Student: How does a binder grip a surface where exposed hydrophobic side chains lie among charged and polar ones? That is the problem on these strands and loops of bacterial DNA primase.

The target sequence is: MAHQSHLRPDSARIGTIDFPTVNRAALAALPALLGRWLPDGKKQGHEWVSRNPKRGDRKPGSFSVNLNTGRWADFAEADARGGDVISLAAYLASVTQYEAACELAKMLGLKGGAE

The starting minibinder is: MSEELKEAFEFKKKERKKAEKMSNEELVKKFKEFLRKQEKGKPFNEEERIVFWVIGNALEERIKKDPSKFSKEIIEIVLKELESYQ

In silico complex, binder last:
């Protein structure tokens, strides 16, 4: 199938998001992002400690974000955890990680957001 | 802040301070104890999730600061667990 080889997907992908690049930029801006996303949180060592806004609870210590890595967890819920800022944004906004990455890229002024 | 919240904050803070004083070998041993329990399919309670998080973060920080103090095997094990958060 000659047409398959000349239809390279890379050239057809406009605004392909590079997750590592978005995560690095988001990590550099993480305290500002968390001030907007988790305003009731407080810095504790290298962590932002907060209540989980999706549970509407009164346990700010149950949700933590590592400011150096972007890793996060809700210790009251074993399955609510993630390894980077994209996954955190996706969780908080209830969207896919791809959607979160696109919005973060736009917010941070990064190449790879939809033009 | 509720009493449950204050207790959770103090428990995590206490465990973090304890981890800061542990040797690299003690941290690795503790981390492996959690991995063994995980491999056996036994669920963690909230306190165990907090301790595992604290130990893992402490190991990651020390590995990033000076990886030569850890074997390649340990570095790989810690990084693989951190990927499980993906």
């Amino acid at each position: 199938m000659a047409h398959q080889s000349h239809l390279r997907p890379d050239s057809a992908r406009i605004g392909t998001i590079d997750f590592p690049t978005v995560n690095r930029a988001a990590l550099a801006a993480l305290p500002a992002l968390l001030g907007r996303w988790l305003p009731d949180g407080k810095k504790q060592g290298h962590e932002w400690v907060s209540r989980n806004p999706k549970r509407g609870d009164r346990k700010p210590g149950s949700f933590s974000v590592n400011l150096n890595t972007g890793r996060w967890a809700d210790f009251a819920e074993a399955d609510a955890r993630g390894g980077d800022v994209i996954s955190l944004a996706a969780y908080l906004a209830s969207v896919t990680q791809y959607e979160a990455a696109c919005e973060l890229a736009k917010m941070l002024g990064l190449k790879g957001g939809a033009e | 802040m509720s009493e449950e919240l204050k207790e959770a904050f103090e428990f995590k803070k206490k465990e973090r301070k304890k981890a800061e004083k542990m040797s690299n070998e003690e941290l690795v041993k503790k981390f492996k104890e959690f991995l063994r329990k995980q491999e056996k399919g036994k669920p963690f309670n909230e306190e165990e999730r907090i301790v595992f998080w604290v130990i893992g973060n402490a190991l990651e920080e020390r590995i990033k600061k000076d990886p030569s103090k850890f074997s390649k095997e340990i570095i790989e094990i810690v990084l693989k667990e951190l990927e499980s958060y993906q």

Tutor: It has to cover the greasy patches while giving partners to the polar groups it takes out of water. All structures and binding effects here are computed predictions, not experimental findings.

Student: What do the binder substitutions F9W and Q86R do to affinity?

Tutor: They reduce predicted affinity greatly. Originally, binder F9 rests on target V49 and binder Q86 on target G83. The variant cannot be placed reliably, so its contacts are unknown and neither substitution can be singled out. We keep the starting design.

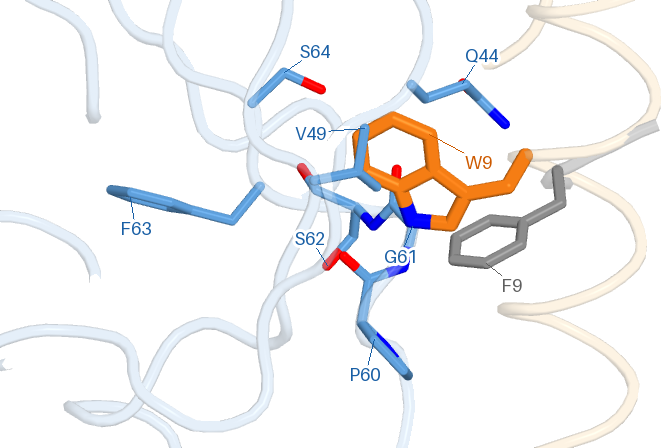
F9W laid onto the earlier pose near target V49 and P60, with the old side chain gray, the new one orange and target residues blue. Each close-up shows one of several predicted models, with close polar atoms joined by dashes; a bond that most other predictions lack is treated as absent in the text.

Student: Do K12H and K13F make it bind better?

Tutor: Yes, predicted binding goes up, and both are carried forward. In binder helix 1, K12 forms a salt bridge with target E47 and a hydrogen bond to S64; histidine hydrogen-bonds to E47 and lies against target V49 and F75. Binder K13 only grazes target Q44, whereas phenylalanine covers K42, Q44 and V49. Together they probably bury more hydrophobic surface while still satisfying E47.

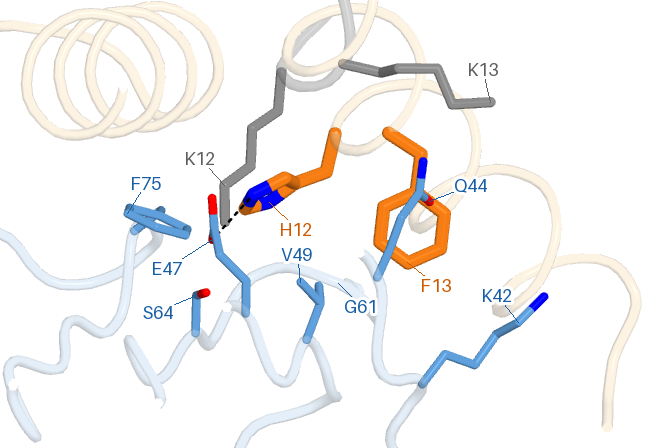
K12H and K13F beside target K42, Q44, E47, V49 and F75.

Student: Does E4R weaken the hold on the target?

Tutor: Yes, the modelled hold is reduced, so E4 stays. Neither side chain makes a lasting target contact from this helix 1 position. Neighbouring binder L5 loses its contact with target P60, but the cause is unclear.

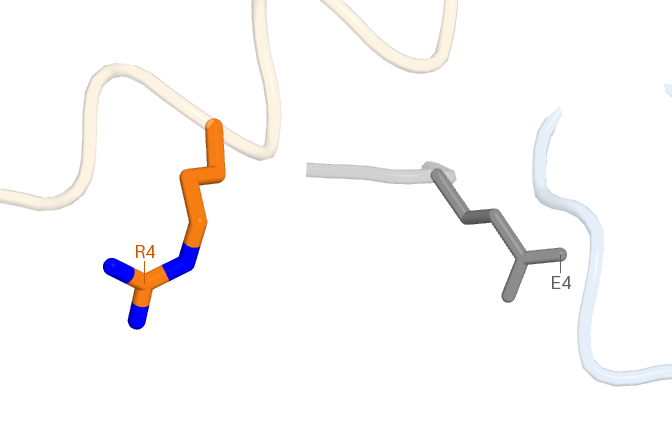
E4R, with the old binder laid onto the new pose and no target residue near enough to draw.

Student: Is the target bound less tightly after H12K and L79E?

Tutor: Yes, far less tightly in the prediction, and both are dropped. Lysine regains the salt bridge to target E47 but gives up histidine's packing on V49 and F75, while binder F13 loses target Q44 and V49. Binder position 79, in helix 4, has no steady target contact either way, though replacing its leucine with a charge might disturb the fold.

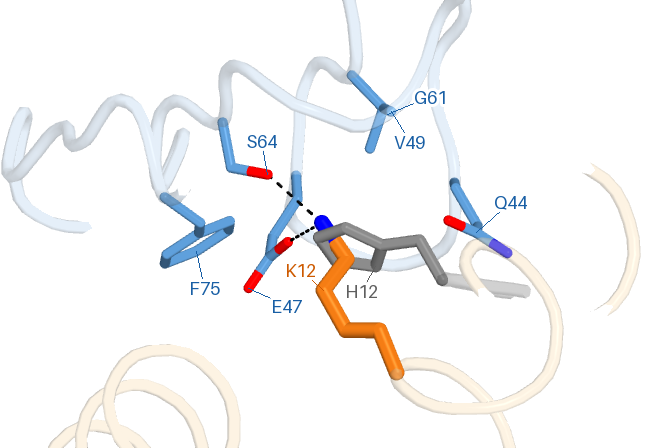
H12K beside target E47, V49, S64 and F75.

Student: How does a design with R16I and K17N compare with the best design so far?

Tutor: It is predicted to bind far more tightly, and we keep both. Binder R16 leans on target Q44, while isoleucine reaches E47 as well. Asparagine turns binder K17's glancing contact with Q44 into a hydrogen bond. In helix 3, binder E61 also gains contacts with target H46 and N68. The shorter, neutral pair may let the helices settle more snugly.

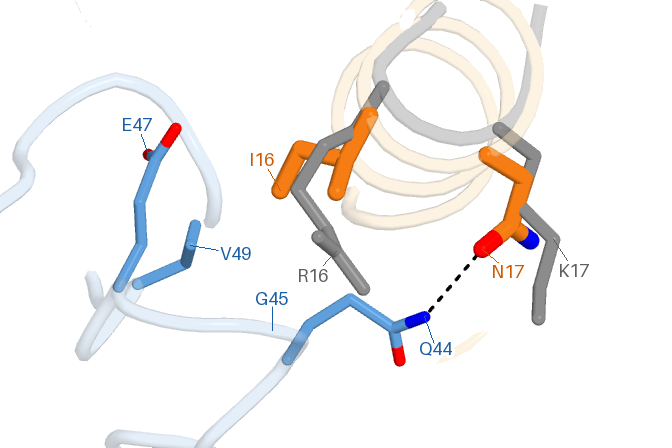
R16I and K17N beside target Q44, G45 and E47.

Student: What does H12M do to affinity?

Tutor: Computed affinity falls sharply, so H12 stays. In the best design so far, it hydrogen-bonds to target E47 and the G61 backbone while touching V49 and F75. Methionine cannot donate such bonds, a plausible explanation, although the variant has no trustworthy pose to check.

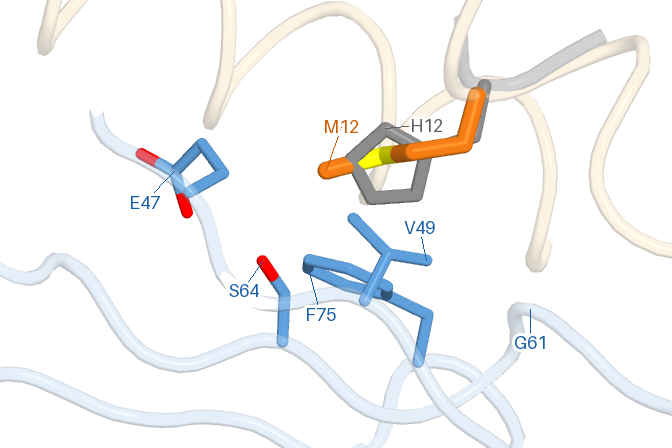
H12M near target E47, V49, G61 and F75.

Student: Do I50P and S84D improve binding?

Tutor: No, predicted binding is worse, and neither is kept. Proline still touches target F75, as isoleucine does, but may strain helix 3, where binder E46 loses target F75 and A76. In helix 4, serine's hydrogen bond to target R81 gives way to a faint contact, despite aspartate's complementary charge. Either substitution could be responsible.

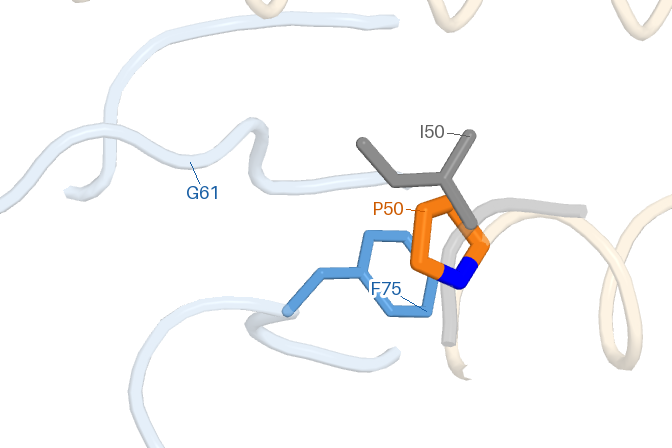
I50P beside target G61 and F75.

Student: Do N17M and E81D loosen the hold?

Tutor: No, the expected hold is about the same, and they are not adopted. Methionine loses asparagine's hydrogen bond to target Q44, and binder position 81 loses a marginal contact with target R81. That suggests the hydrogen bond is dispensable.

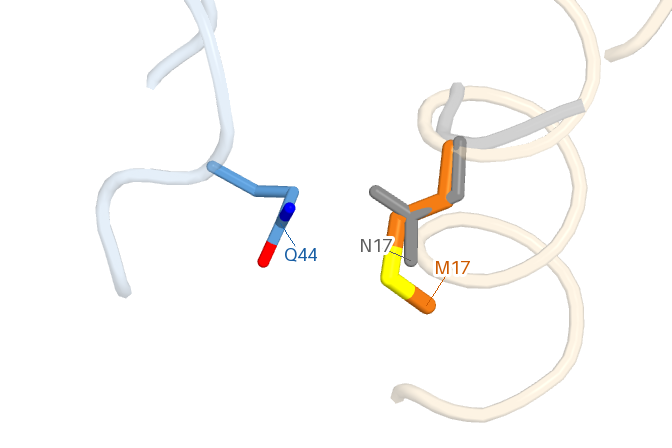
N17M beside target Q44.

Student: Is the target bound less tightly after F9M?

Tutor: No, far more tightly by prediction, making this the best design so far. Phenylalanine touches target K42, V49, S50, P60 and G61; methionine keeps just V49 and S50. However, binder L5 and A8 now reach target G61, and binder H12 gains a hydrogen bond to target S62. A slimmer, flexible side chain seems to let helix 1 seat better.

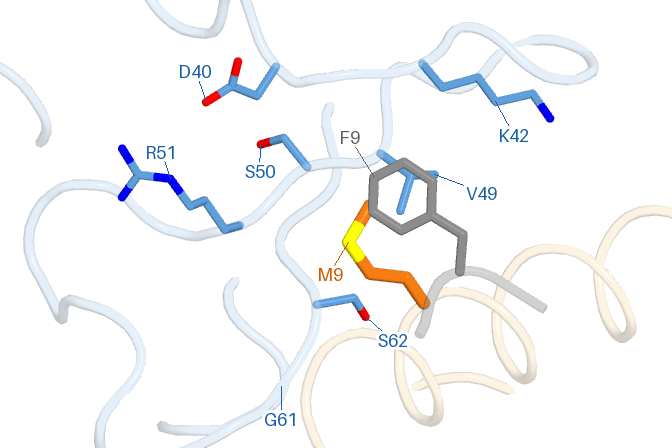
F9M among target K42, V49, S50, G61 and S62.

Student: How does a design with A8G and I16L compare?

Tutor: It is modelled to bind more weakly, so both are dropped. Binder A8 sits against target G61, whereas glycine merely brushes P60. Leucine keeps isoleucine's contacts with target Q44 and E47, but binder N57 loses its hydrogen bond to target N66. Glycine's missing methyl group and poor helix propensity could matter, as could leucine's different branching.

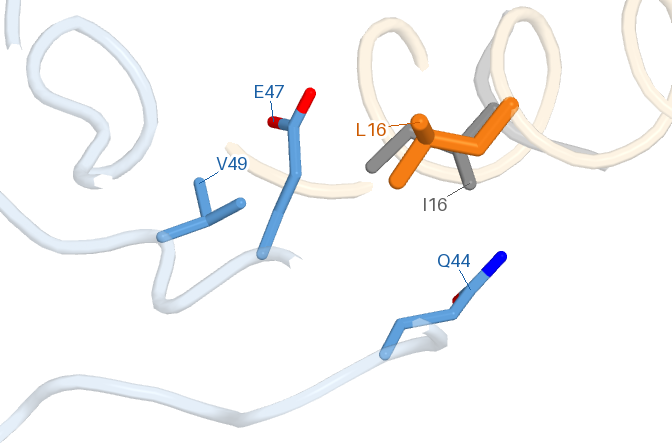
I16L beside target Q44, E47 and V49.

Student: What do E4I and E46I do to affinity?

Tutor: They leave predicted affinity about the same and are not kept. Binder E4 by now touches target P60, and isoleucine adds K59. Binder E46 touches target F75, and isoleucine adds P60 and A76. Extra contact with these loops brings no evident net gain.

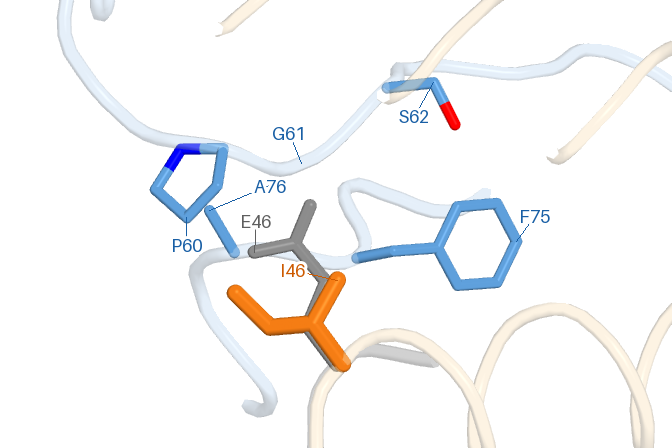
E46I beside target P60, F75 and A76.

Student: Do F13Y and L82E make it bind better?

Tutor: No, computed binding stays about the same, so neither is adopted. Tyrosine keeps the ring's packing on target Q44 and V49 but loses K42 and a backbone hydrogen bond to Q44. Glutamate lies against target R71, as leucine does, and adds a salt bridge. The effects may be small or may cancel.

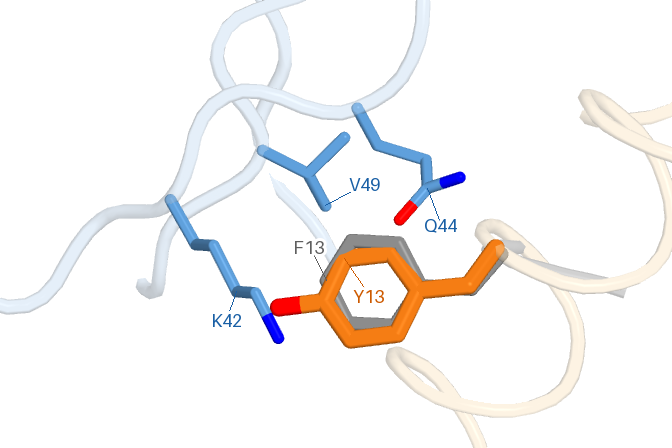
F13Y beside target K42, Q44 and V49.

Student: Do S2R and Q86N reduce the hold?

Tutor: No, the predicted hold is essentially unaffected, and we leave them out. Both sit in the binder's terminal loops. Arginine loses serine's faint contacts with target D57 and P60, and asparagine skims target G83 much as glutamine does, so there is probably little to lose.

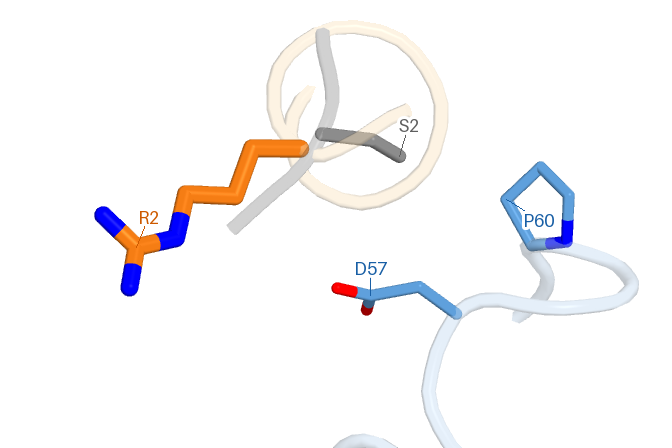
S2R near target D57 and P60.

Student: Is the target bound less tightly after E4I and E60Q?

Tutor: Yes, far less tightly in the model, and both are dropped. In helix 3, binder E60's salt bridge with target R71 becomes a hydrogen bond from neutral glutamine. Binder position 4 loses target P60, and binder L5 and A8 shift from target G61 to P60. Since E4I is tolerated alongside E46I, the lost salt bridge is the likelier cause, though E60Q is not tested alone.

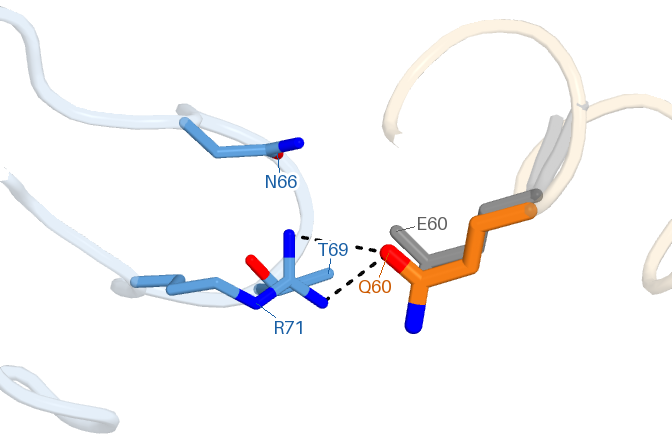
E60Q beside target N66, T69 and R71.

Student: How does Q86L compare with the best design so far?

Tutor: It is expected to bind about equally, so Q86 stays. Leucine rests on target G83, where glutamine only grazes G83 and D84, but firmer contact at the binder's tip seems to matter little.

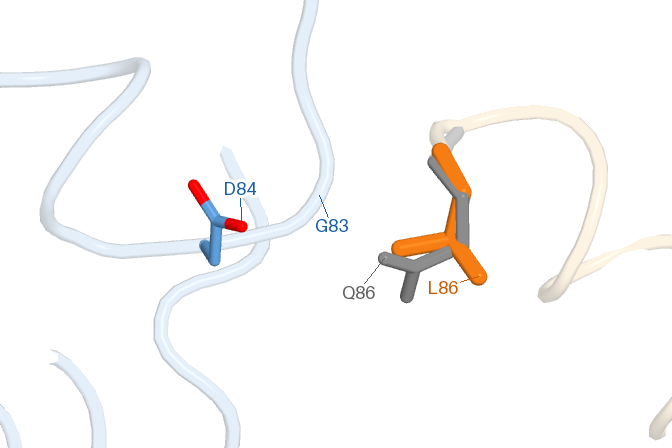
Q86L beside target G83 and D84.

Student: What do R49M and E61T do to affinity?

Tutor: Predicted affinity hardly changes, and neither is kept. Methionine retains arginine's packing on target F75 but loses A78 and the hydrogen bond to F75's backbone. Threonine scarcely reaches target H46 and N68, glutamate's partners. New contacts, including binder Y85 against target A73, may compensate.

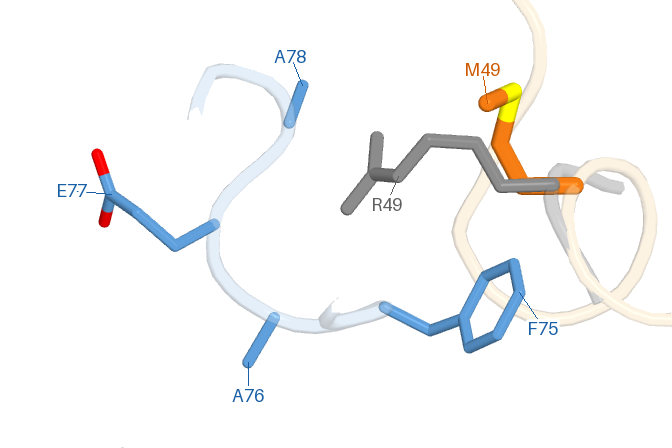
R49M beside target F75, A76 and A78.

Student: Which design is best overall?

Tutor: The one carrying F9M, K12H, K13F, R16I and K17N, all in helix 1. It has a confidently modelled interface and is predicted to bind far better than the start.

Its sequence is: MSEELKEAMEFHFKEINKAEKMSNEELVKKFKEFLRKQEKGKPFNEEERIVFWVIGNALEERIKKDPSKFSKEIIEIVLKELESYQ

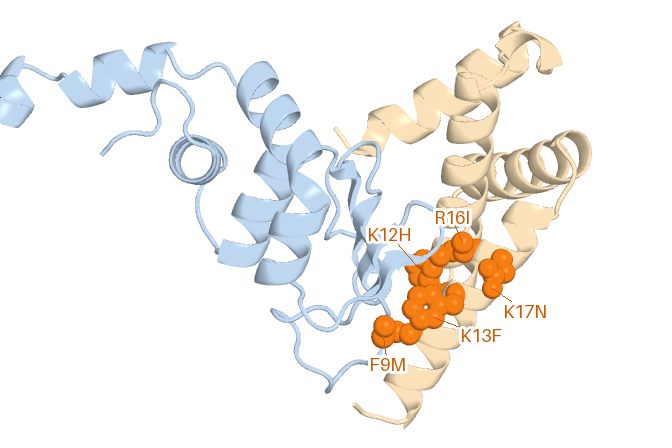
The final complex, with the target pale blue, the binder pale orange and side chains that differ from the start as orange spheres.

Student: So what does this target want from a binder?

Tutor: Along target Q44, E47 and V49, the predictions favor a largely uncharged face on binder helix 1: flexible methionine at 9, histidine at 12 for both packing and hydrogen bonding, an aromatic ring at 13 and isoleucine at 16, with alanine at 8 against target G61. The evidence is cleanest for 9 and 12, which are each changed alone.

On helix 3, the models place binder W53 across target E47, R71 and F75, and binder N57 by target N66 and R71, while binder Y85 in helix 4 bonds to the backbone of target G83; those binder residues are never varied. An acid at binder 60 facing target R71 appears favored, whereas binder positions 17, 49, 61 and 82 look more tolerant.

The predictions argue against methionine at binder 12 and arginine at 4. Less certainly, because the substitutions come in pairs, they also favor avoiding tryptophan at 9, lysine at 12, a charge at 79, and glycine or proline within the contacting helices.